# A nanobody against the ribonuclease P protein

A proline sat at the end of a strand, with loops and the ends of helices gathered around it. Its rigid, nonpolar ring was the most distinctive feature of our site on the ribonuclease P protein component from Acidobacteriota. The structures and binding outcomes here all came from computation, and none was measured.

The target: MSLPGVGGRDGNASERSPFPPRLRLTSRRQYQAVYKNGRRTGTMSFTMFGLPNDQGGPRLGITVTRKVGNAVRRNRIKRLFREIFRQNLHQFDAALDLVINAHRGIDTDQFRALESEFLITFRRLARGTRN

The starting nanobody: QVQLQESGGGLVQAGGSLRLSCAKSGRTSSIAVTGWFRQAPGKEREFVAAILGWSGYTNYADSVKGRFTILRDKGMNTAYLQMNSLEPEDTAVYYCAASRAWTFRPEKFVFWGQGTQVTVSS

In silico complex, binder last:
Amino acid sequence: MSLPGVGGRDGNASERSPFPPRLRLTSRRQYQAVYKNGRRTGTMSFTMFGLPNDQGGPRLGITVTRKVGNAVRRNRIKRLFREIFRQNLHQFDAALDLVINAHRGIDTDQFRALESEFLITFRRLARGTRN
Amino acid sequence: QVQLQESGGGLVQAGGSLRLSCAKSGRTSSIAVTGWFRQAPGKEREFVAAILGWSGYTNYADSVKGRFTILRDKGMNTAYLQMNSLEPEDTAVYYCAASRAWTFRPEKFVFWGQGTQVTVSS
Repeated sequence: MSLPGVGGRDGNASERSPFPPRLRLTSRRQYQAVYKNGRRTGTMSFTMFGLPNDQGGPRLGITVTRKVGNAVRRNRIKRLFREIFRQNLHQFDAALDLVINAHRGIDTDQFRALESEFLITFRRLARGTRN
Repeated sequence: QVQLQESGGGLVQAGGSLRLSCAKSGRTSSIAVTGWFRQAPGKEREFVAAILGWSGYTNYADSVKGRFTILRDKGMNTAYLQMNSLEPEDTAVYYCAASRAWTFRPEKFVFWGQGTQVTVSS
């Protein structure tokens, strides 16, 4: 059964992929399990939480609170992380449920820098030990 | 170097219980996930249960949910598999295994014990 979600094209990239329900966390219970039991690490732009799953691949949840910005900014931040995640699926070799908590100062104009931060942060979580 | 040693296997009647132990030694700080796998005669090795090293979060195969519990002894480097309501289909060699990676993916378990036989008679 497919869950409601992003199924359309964003119109900003030369290649667009839908963000299917199987790649996202969709319930409060799933988010809470990651927050409670997962490992965390962060950058100046965001905190990443990661919890192993049995789903065969990674899933992404994104938390952007009102303290980060208005609805337009929050939606742009969510879209940015979804695109980073989608473009890099082949690099996520640990099946983790990931939650991203965006920080207020995140610079949404710096896609490649954020992409690099995202991947480095994921690799730190996936190792299972400290840096 | 991580070494894993299972114990606690044996013969038990259907409906009974058994507790397996896995002692971990060596560079155990490198272990992120500890798990149990099993292999019945003529079948492929299958995942049974796993536990995360520091948080205690668990994952179970559907066939054992509600009947088996994976546990750990903090500070003793020992994991356990409590098996209740055993069925003849649970008969297998049970292996303790460990992974350095933060994942439940079976292919990432790289440290293995020698196995302990569990036989469930009807």

Numbering ran sequentially along each chain, not by an antibody scheme. That proline was target P52, and the binder met it with L52 from CDR2 and with W102 and F104 from CDR3. Every substitution was in the binder, and each variant was compared with its parent, the best design up to then.

## Around the proline

We begin with S to F at position 30 and Y to F at position 57, together predicted to be strongly deleterious. Binder S30 had grazed target T129, while Y57 lay against target N37 and L51. The variant had no reliable pose, so the added bulk and the missing hydroxyl could not be judged separately.

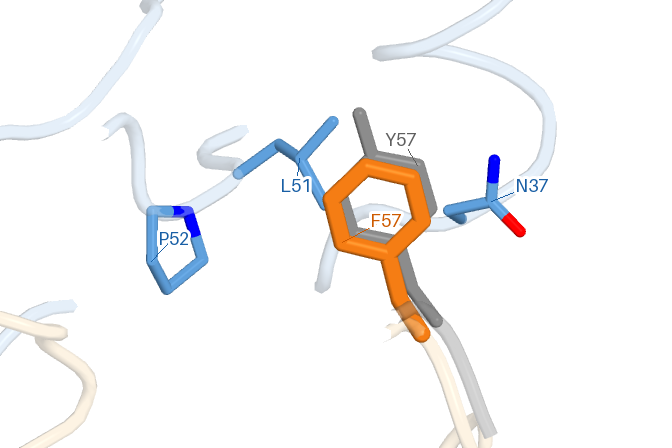
Y to F at position 57 near target N37, L51 and P52, with the old side chain gray, the new one orange and the target blue. The close-ups each come from a single predicted structure, whose polar contacts are dashed; some don't hold up in repeat predictions, and the text doesn't count them.

With N to L at position 59, R to G at position 100 and T to L at position 103, the next variant was expected to be a much weaker binder. The old residues had touched target D54, R127 and G128 (lightly), and A94, respectively. No convincing complex emerged; glycine may have loosened CDR3.

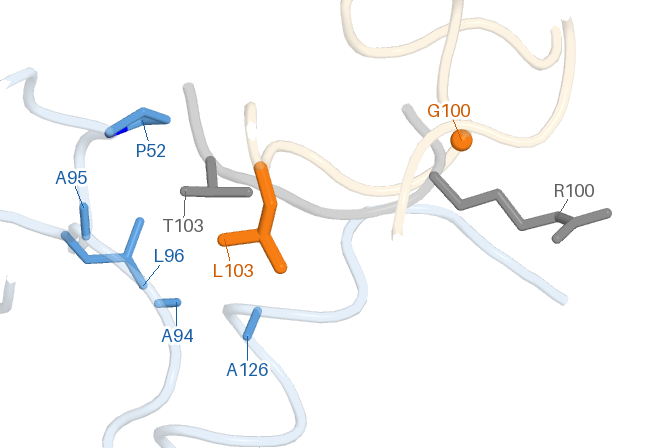
T to L at position 103 and R to G at position 100, with target P52, A94 and A126.

W to D at position 54 plus W to V at position 102 was predicted to be highly deleterious. Binder W54 had covered target G38 and R39. W102 had reached target R39, P52, L96 and A126, hydrogen bonding to the backbones of G50 and A126. Removing both large rings probably cost too much buried surface, and the placement became uncertain.

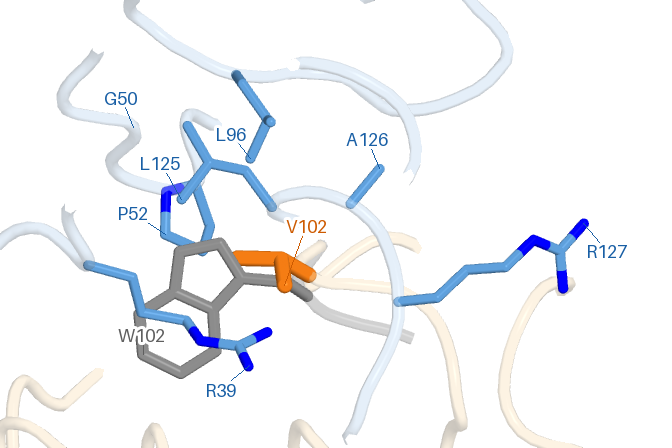
W to V at position 102, with target R39, P52, L96 and A126.

S to Y at position 55, F to S at position 104 and R to K at position 105 gave what was expected to be a far weaker binder. The parent's S55 had hydrogen bonded to the target backbone at N37, and its R105 at G56 and D93, while F104 touched target P52 and N53. No dependable pose showed which change mattered.

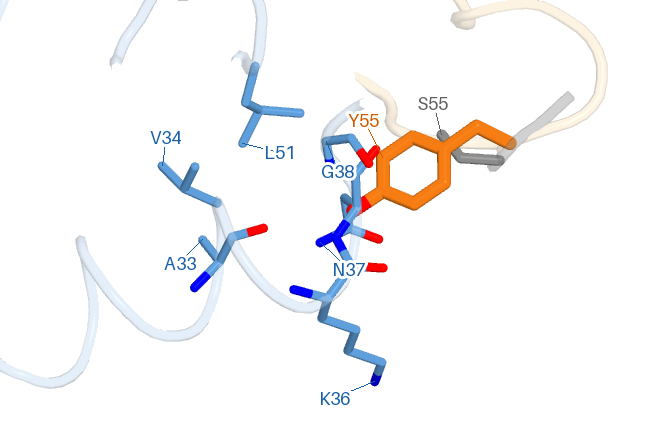
S to Y at position 55, laid onto the parent's pose near target N37, G38 and L51.

W to F at position 54 with R to I at position 105 was predicted to be beneficial, and this became the parent. Binder F54 made no steady contact, while I105 traded arginine's hydrogen bonds for contact with target A94 and A95. Isoleucine plausibly suited those small nonpolar residues, though the contacts did not fully explain the gain.

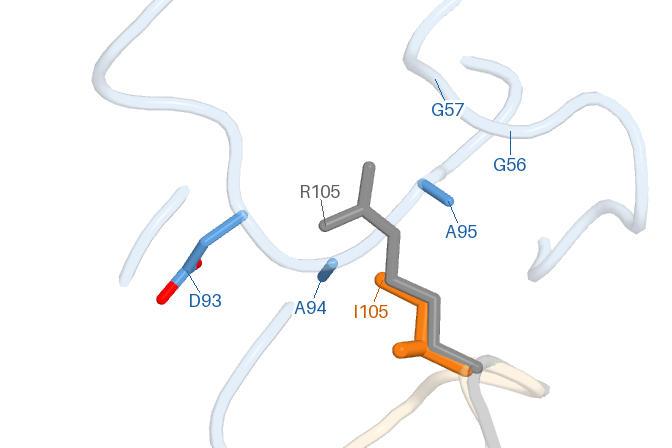
R to I at position 105, with target G56, D93, A94 and A95.

## The strands and the alanine loop

A to T at position 32, L to Y at position 52 and S to D at position 55 were jointly predicted to be severely deleterious. The original residues had met target G128, P52 and N37, respectively. The variant found no credible pose. Tyrosine may have crowded the proline, and aspartate would normally be unable to donate a hydrogen bond as serine can.

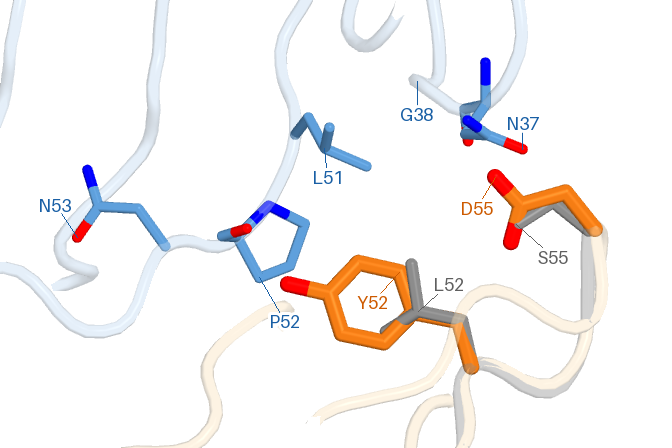
S to D at position 55 and L to Y at position 52, overlaid on the parent's pose near target N37 and P52.

A variant with L to W at position 52, W to F at position 102 and T to I at position 103 was expected to bind much more weakly. Binder W102 and T103 had hydrogen bonded to the target backbone at G50 and A94, which neither new side chain could do. Bulk beside target P52 was another suspect, but the pose was too uncertain to tell.

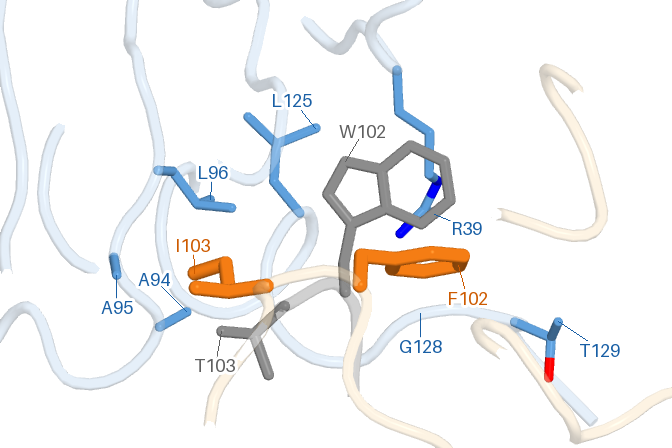
W to F at position 102 and T to I at position 103, on the parent's pose with target R39, A94 and L96.

S to N at position 55, W to L at position 102 and I back to R at position 105 yielded a predicted stronger binder, which was carried forward. Binder N55 kept the hydrogen bond to target N37. L102 gave up target G38 and G50 but still met R39, P52, L96 and the A126 backbone, suggesting that leucine could fill this largely nonpolar spot. R105 again bonded to target D93. Elsewhere, binder F54 gained target G38 and binder K108 gained D93, while contacts with target N53 and D54 lapsed.

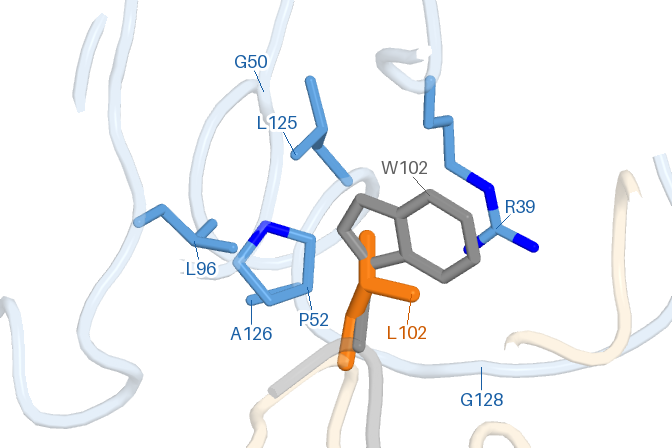
W to L at position 102, with target R39, P52, L96 and A126.

F to T at position 54, R to Q at position 100 and T to W at position 103 were predicted to be very deleterious as a set. Binder F54 had covered target G38 and R39, R100 had a backbone hydrogen bond with target G128, and T103 adjoined target A94. With no trustworthy pose, losing one ring and squeezing in another were both plausible causes.

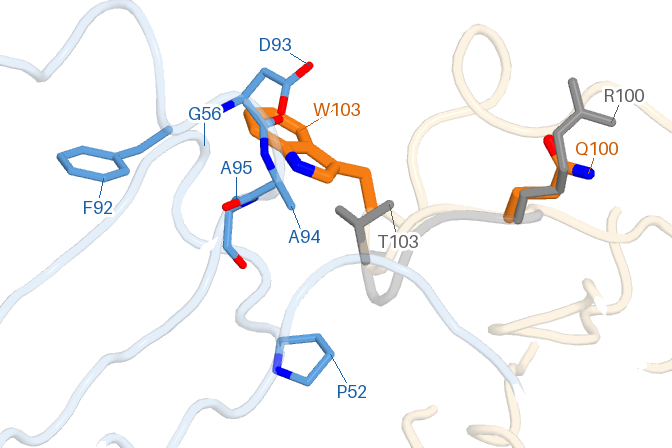
T to W at position 103 and R to Q at position 100, on the parent's pose near target D93, A94 and A95.

## The proline and the neighboring loop

F to D at position 104 with R to F at position 105 was expected to make a far weaker binder. The parent had held target P52 with F104 and the D93 backbone with R105. The variant could not be placed reliably, perhaps because it put a charge against the proline and removed a hydrogen bond donor.

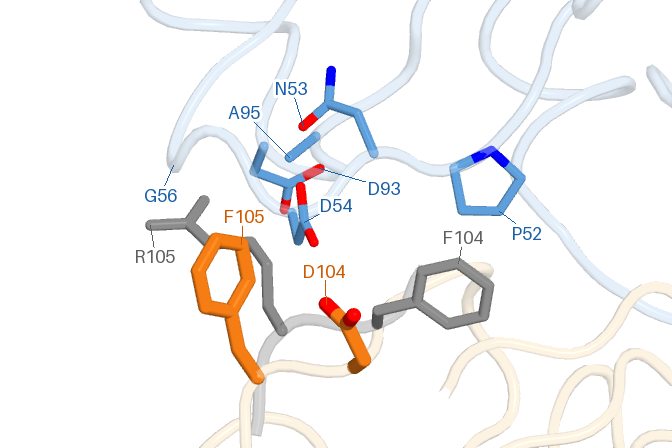
R to F at position 105 and F to D at position 104, overlaid on the parent's pose near target P52 and D93.

G to E at position 53 with F to W at position 104 was predicted to be beneficial and gave us a new parent. Binder position 53 had no steady contact before or after. W104 kept target P52, reached N53 and hydrogen bonded to the P52 backbone, as an indole can and a phenyl ring cannot. That was a likely contribution, though binder S29 also gained a backbone hydrogen bond with target T129.

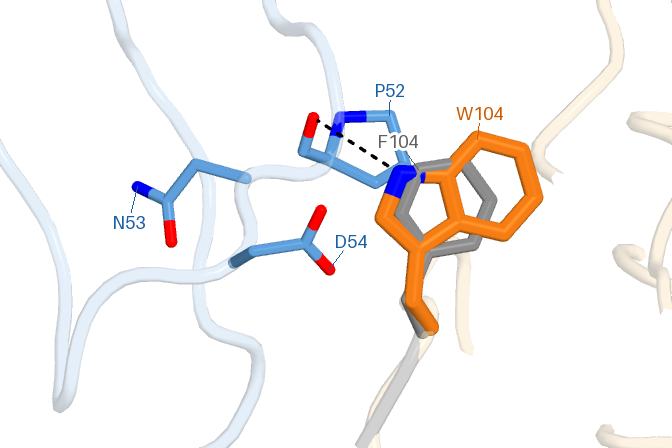
F to W at position 104, with target P52, N53 and D54.

R to L at position 100, A to I at position 101 and P to I at position 106 produced an expected stronger binder, and all were kept. Binder L100 preserved the backbone bond with target G128, and position 106 still had no steady contact. Where A101 had brushed target A126, I101 leaned on A94, perhaps burying more nonpolar surface. Binder L102 exchanged target L96 for L125, while T103 and R105 let go of target A94 and A95.

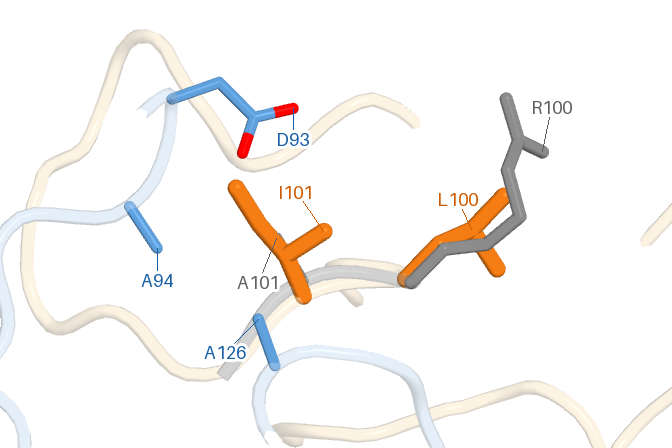
R to L at position 100 and A to I at position 101, with target D93, A94 and A126.

## The arginine strand and the C-terminal tail

F to L at position 54 plus Y to T at position 57 was predicted to be strongly deleterious. These binder rings had spanned target N37, G38, R39 and L51. Without them no clear pose remained, suggesting that this stretch favored broad, flat side chains.

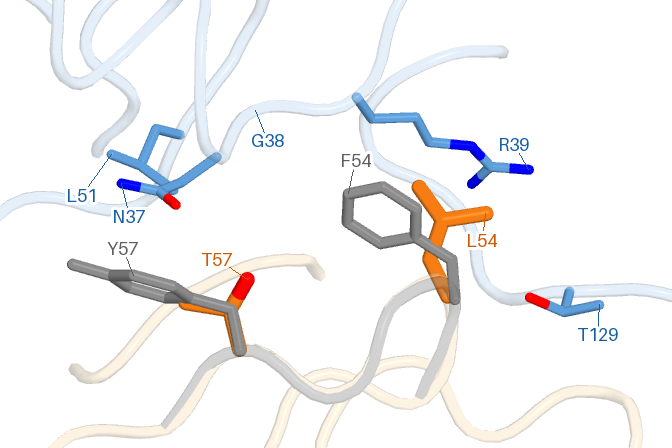
F to L at position 54 and Y to T at position 57, on the parent's pose with target N37, G38, R39 and L51.

F to I at position 54 with R to I at position 105 was expected to weaken binding greatly. Binder I54 left target G38 and R39 for T129 and R130, and I105 only skimmed the target, losing arginine's bond to G56. Binder L100 lost its bond to target G128, and L102 lost target R39, though it and binder A32 now touched G128. Since I105 had appeared in an earlier improvement, position 54 was the likelier problem, although the context had changed.

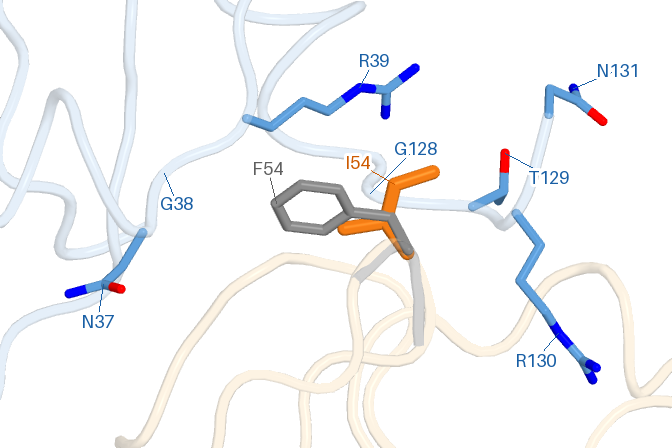
F to I at position 54, with target G38, R39, T129 and R130.

L to I at position 100 and L to A at position 102 were together predicted to be highly deleterious. Binder L100 had bonded to target G128, and L102 had nestled among target R39, P52, L125 and A126. No firm pose emerged, and alanine was probably too short to fill that space.

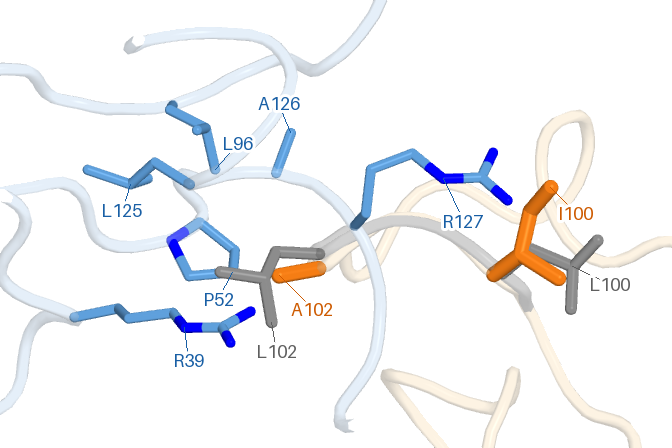
L to A at position 102 and L to I at position 100, on the parent's pose with target R39, P52, L125 and A126.

With L to R at position 52 and Y to R at position 57, we had a predicted much weaker binder. The old side chains had rested on target P52, and on N37 and L51. The complex became uncertain, possibly because positive charges suited neither these nonpolar contacts nor the nearby target R39.

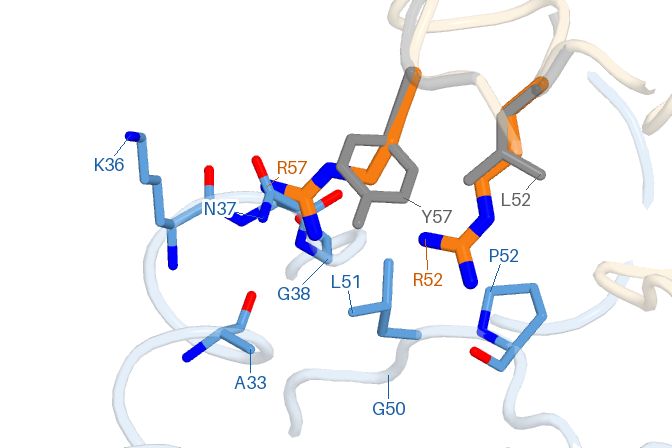
Y to R at position 57 and L to R at position 52, overlaid on the parent's pose near target N37, L51 and P52.

F to W at position 54, I to G at position 101 and W to F at position 104 were predicted to be severely deleterious in combination. Binder W54 still covered target G38 and R39, but G101 lost target A94, and F104 lost target N53 and the P52 hydrogen bond. The pose shifted, pulling binder L100 off target G128 and L102 off target R39 and L125. The trouble seemed to lie mainly in CDR3.

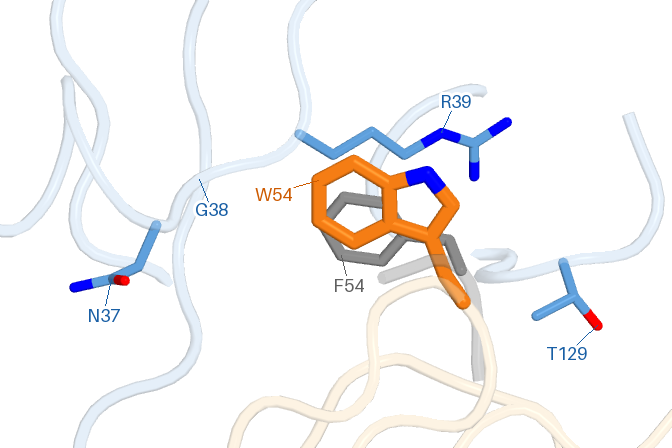
F to W at position 54, with target N37, G38, R39 and T129.

## The whole interface

The best design was the variant that introduced L100, I101 and I106, inheriting E53, F54, N55, L102 and W104. It had a confidently modelled interface and was expected to be a far stronger binder than the start.

Its sequence: QVQLQESGGGLVQAGGSLRLSCAKSGRTSSIAVTGWFRQAPGKEREFVAAILEFNGYTNYADSVKGRFTILRDKGMNTAYLQMNSLEPEDTAVYYCAASLILTWRIEKFVFWGQGTQVTVSS

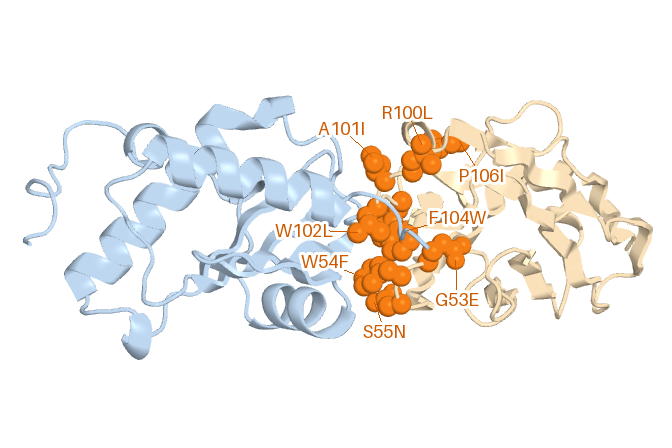
The final complex, with the target pale blue, the binder pale orange and side chains that differ from the start as orange spheres.

No substitution was tested alone, so the lessons remained inferences. The predictions favored enclosing target P52 with binder L52, a sizeable nonpolar residue at 102, best seen with leucine, and a tryptophan at 104 that could also bond to the backbone. They favored aromatic rings at binder 54 and 57 along target N37 to R39 and L51, and a small, neutral hydrogen bond donor at 55. Binder I101 supplied nonpolar contact with target A94, while backbone bonds from 100 and 102 held target G128 and A126. At binder 105, arginine reached the target backbone, though isoleucine had served in one setting.

The combinations to avoid, by these predictions, included bulkier or charged residues at binder 52, nonaromatic ones at 54, replacements for Y57 or T103, short side chains at 102, and small polar ones at 104.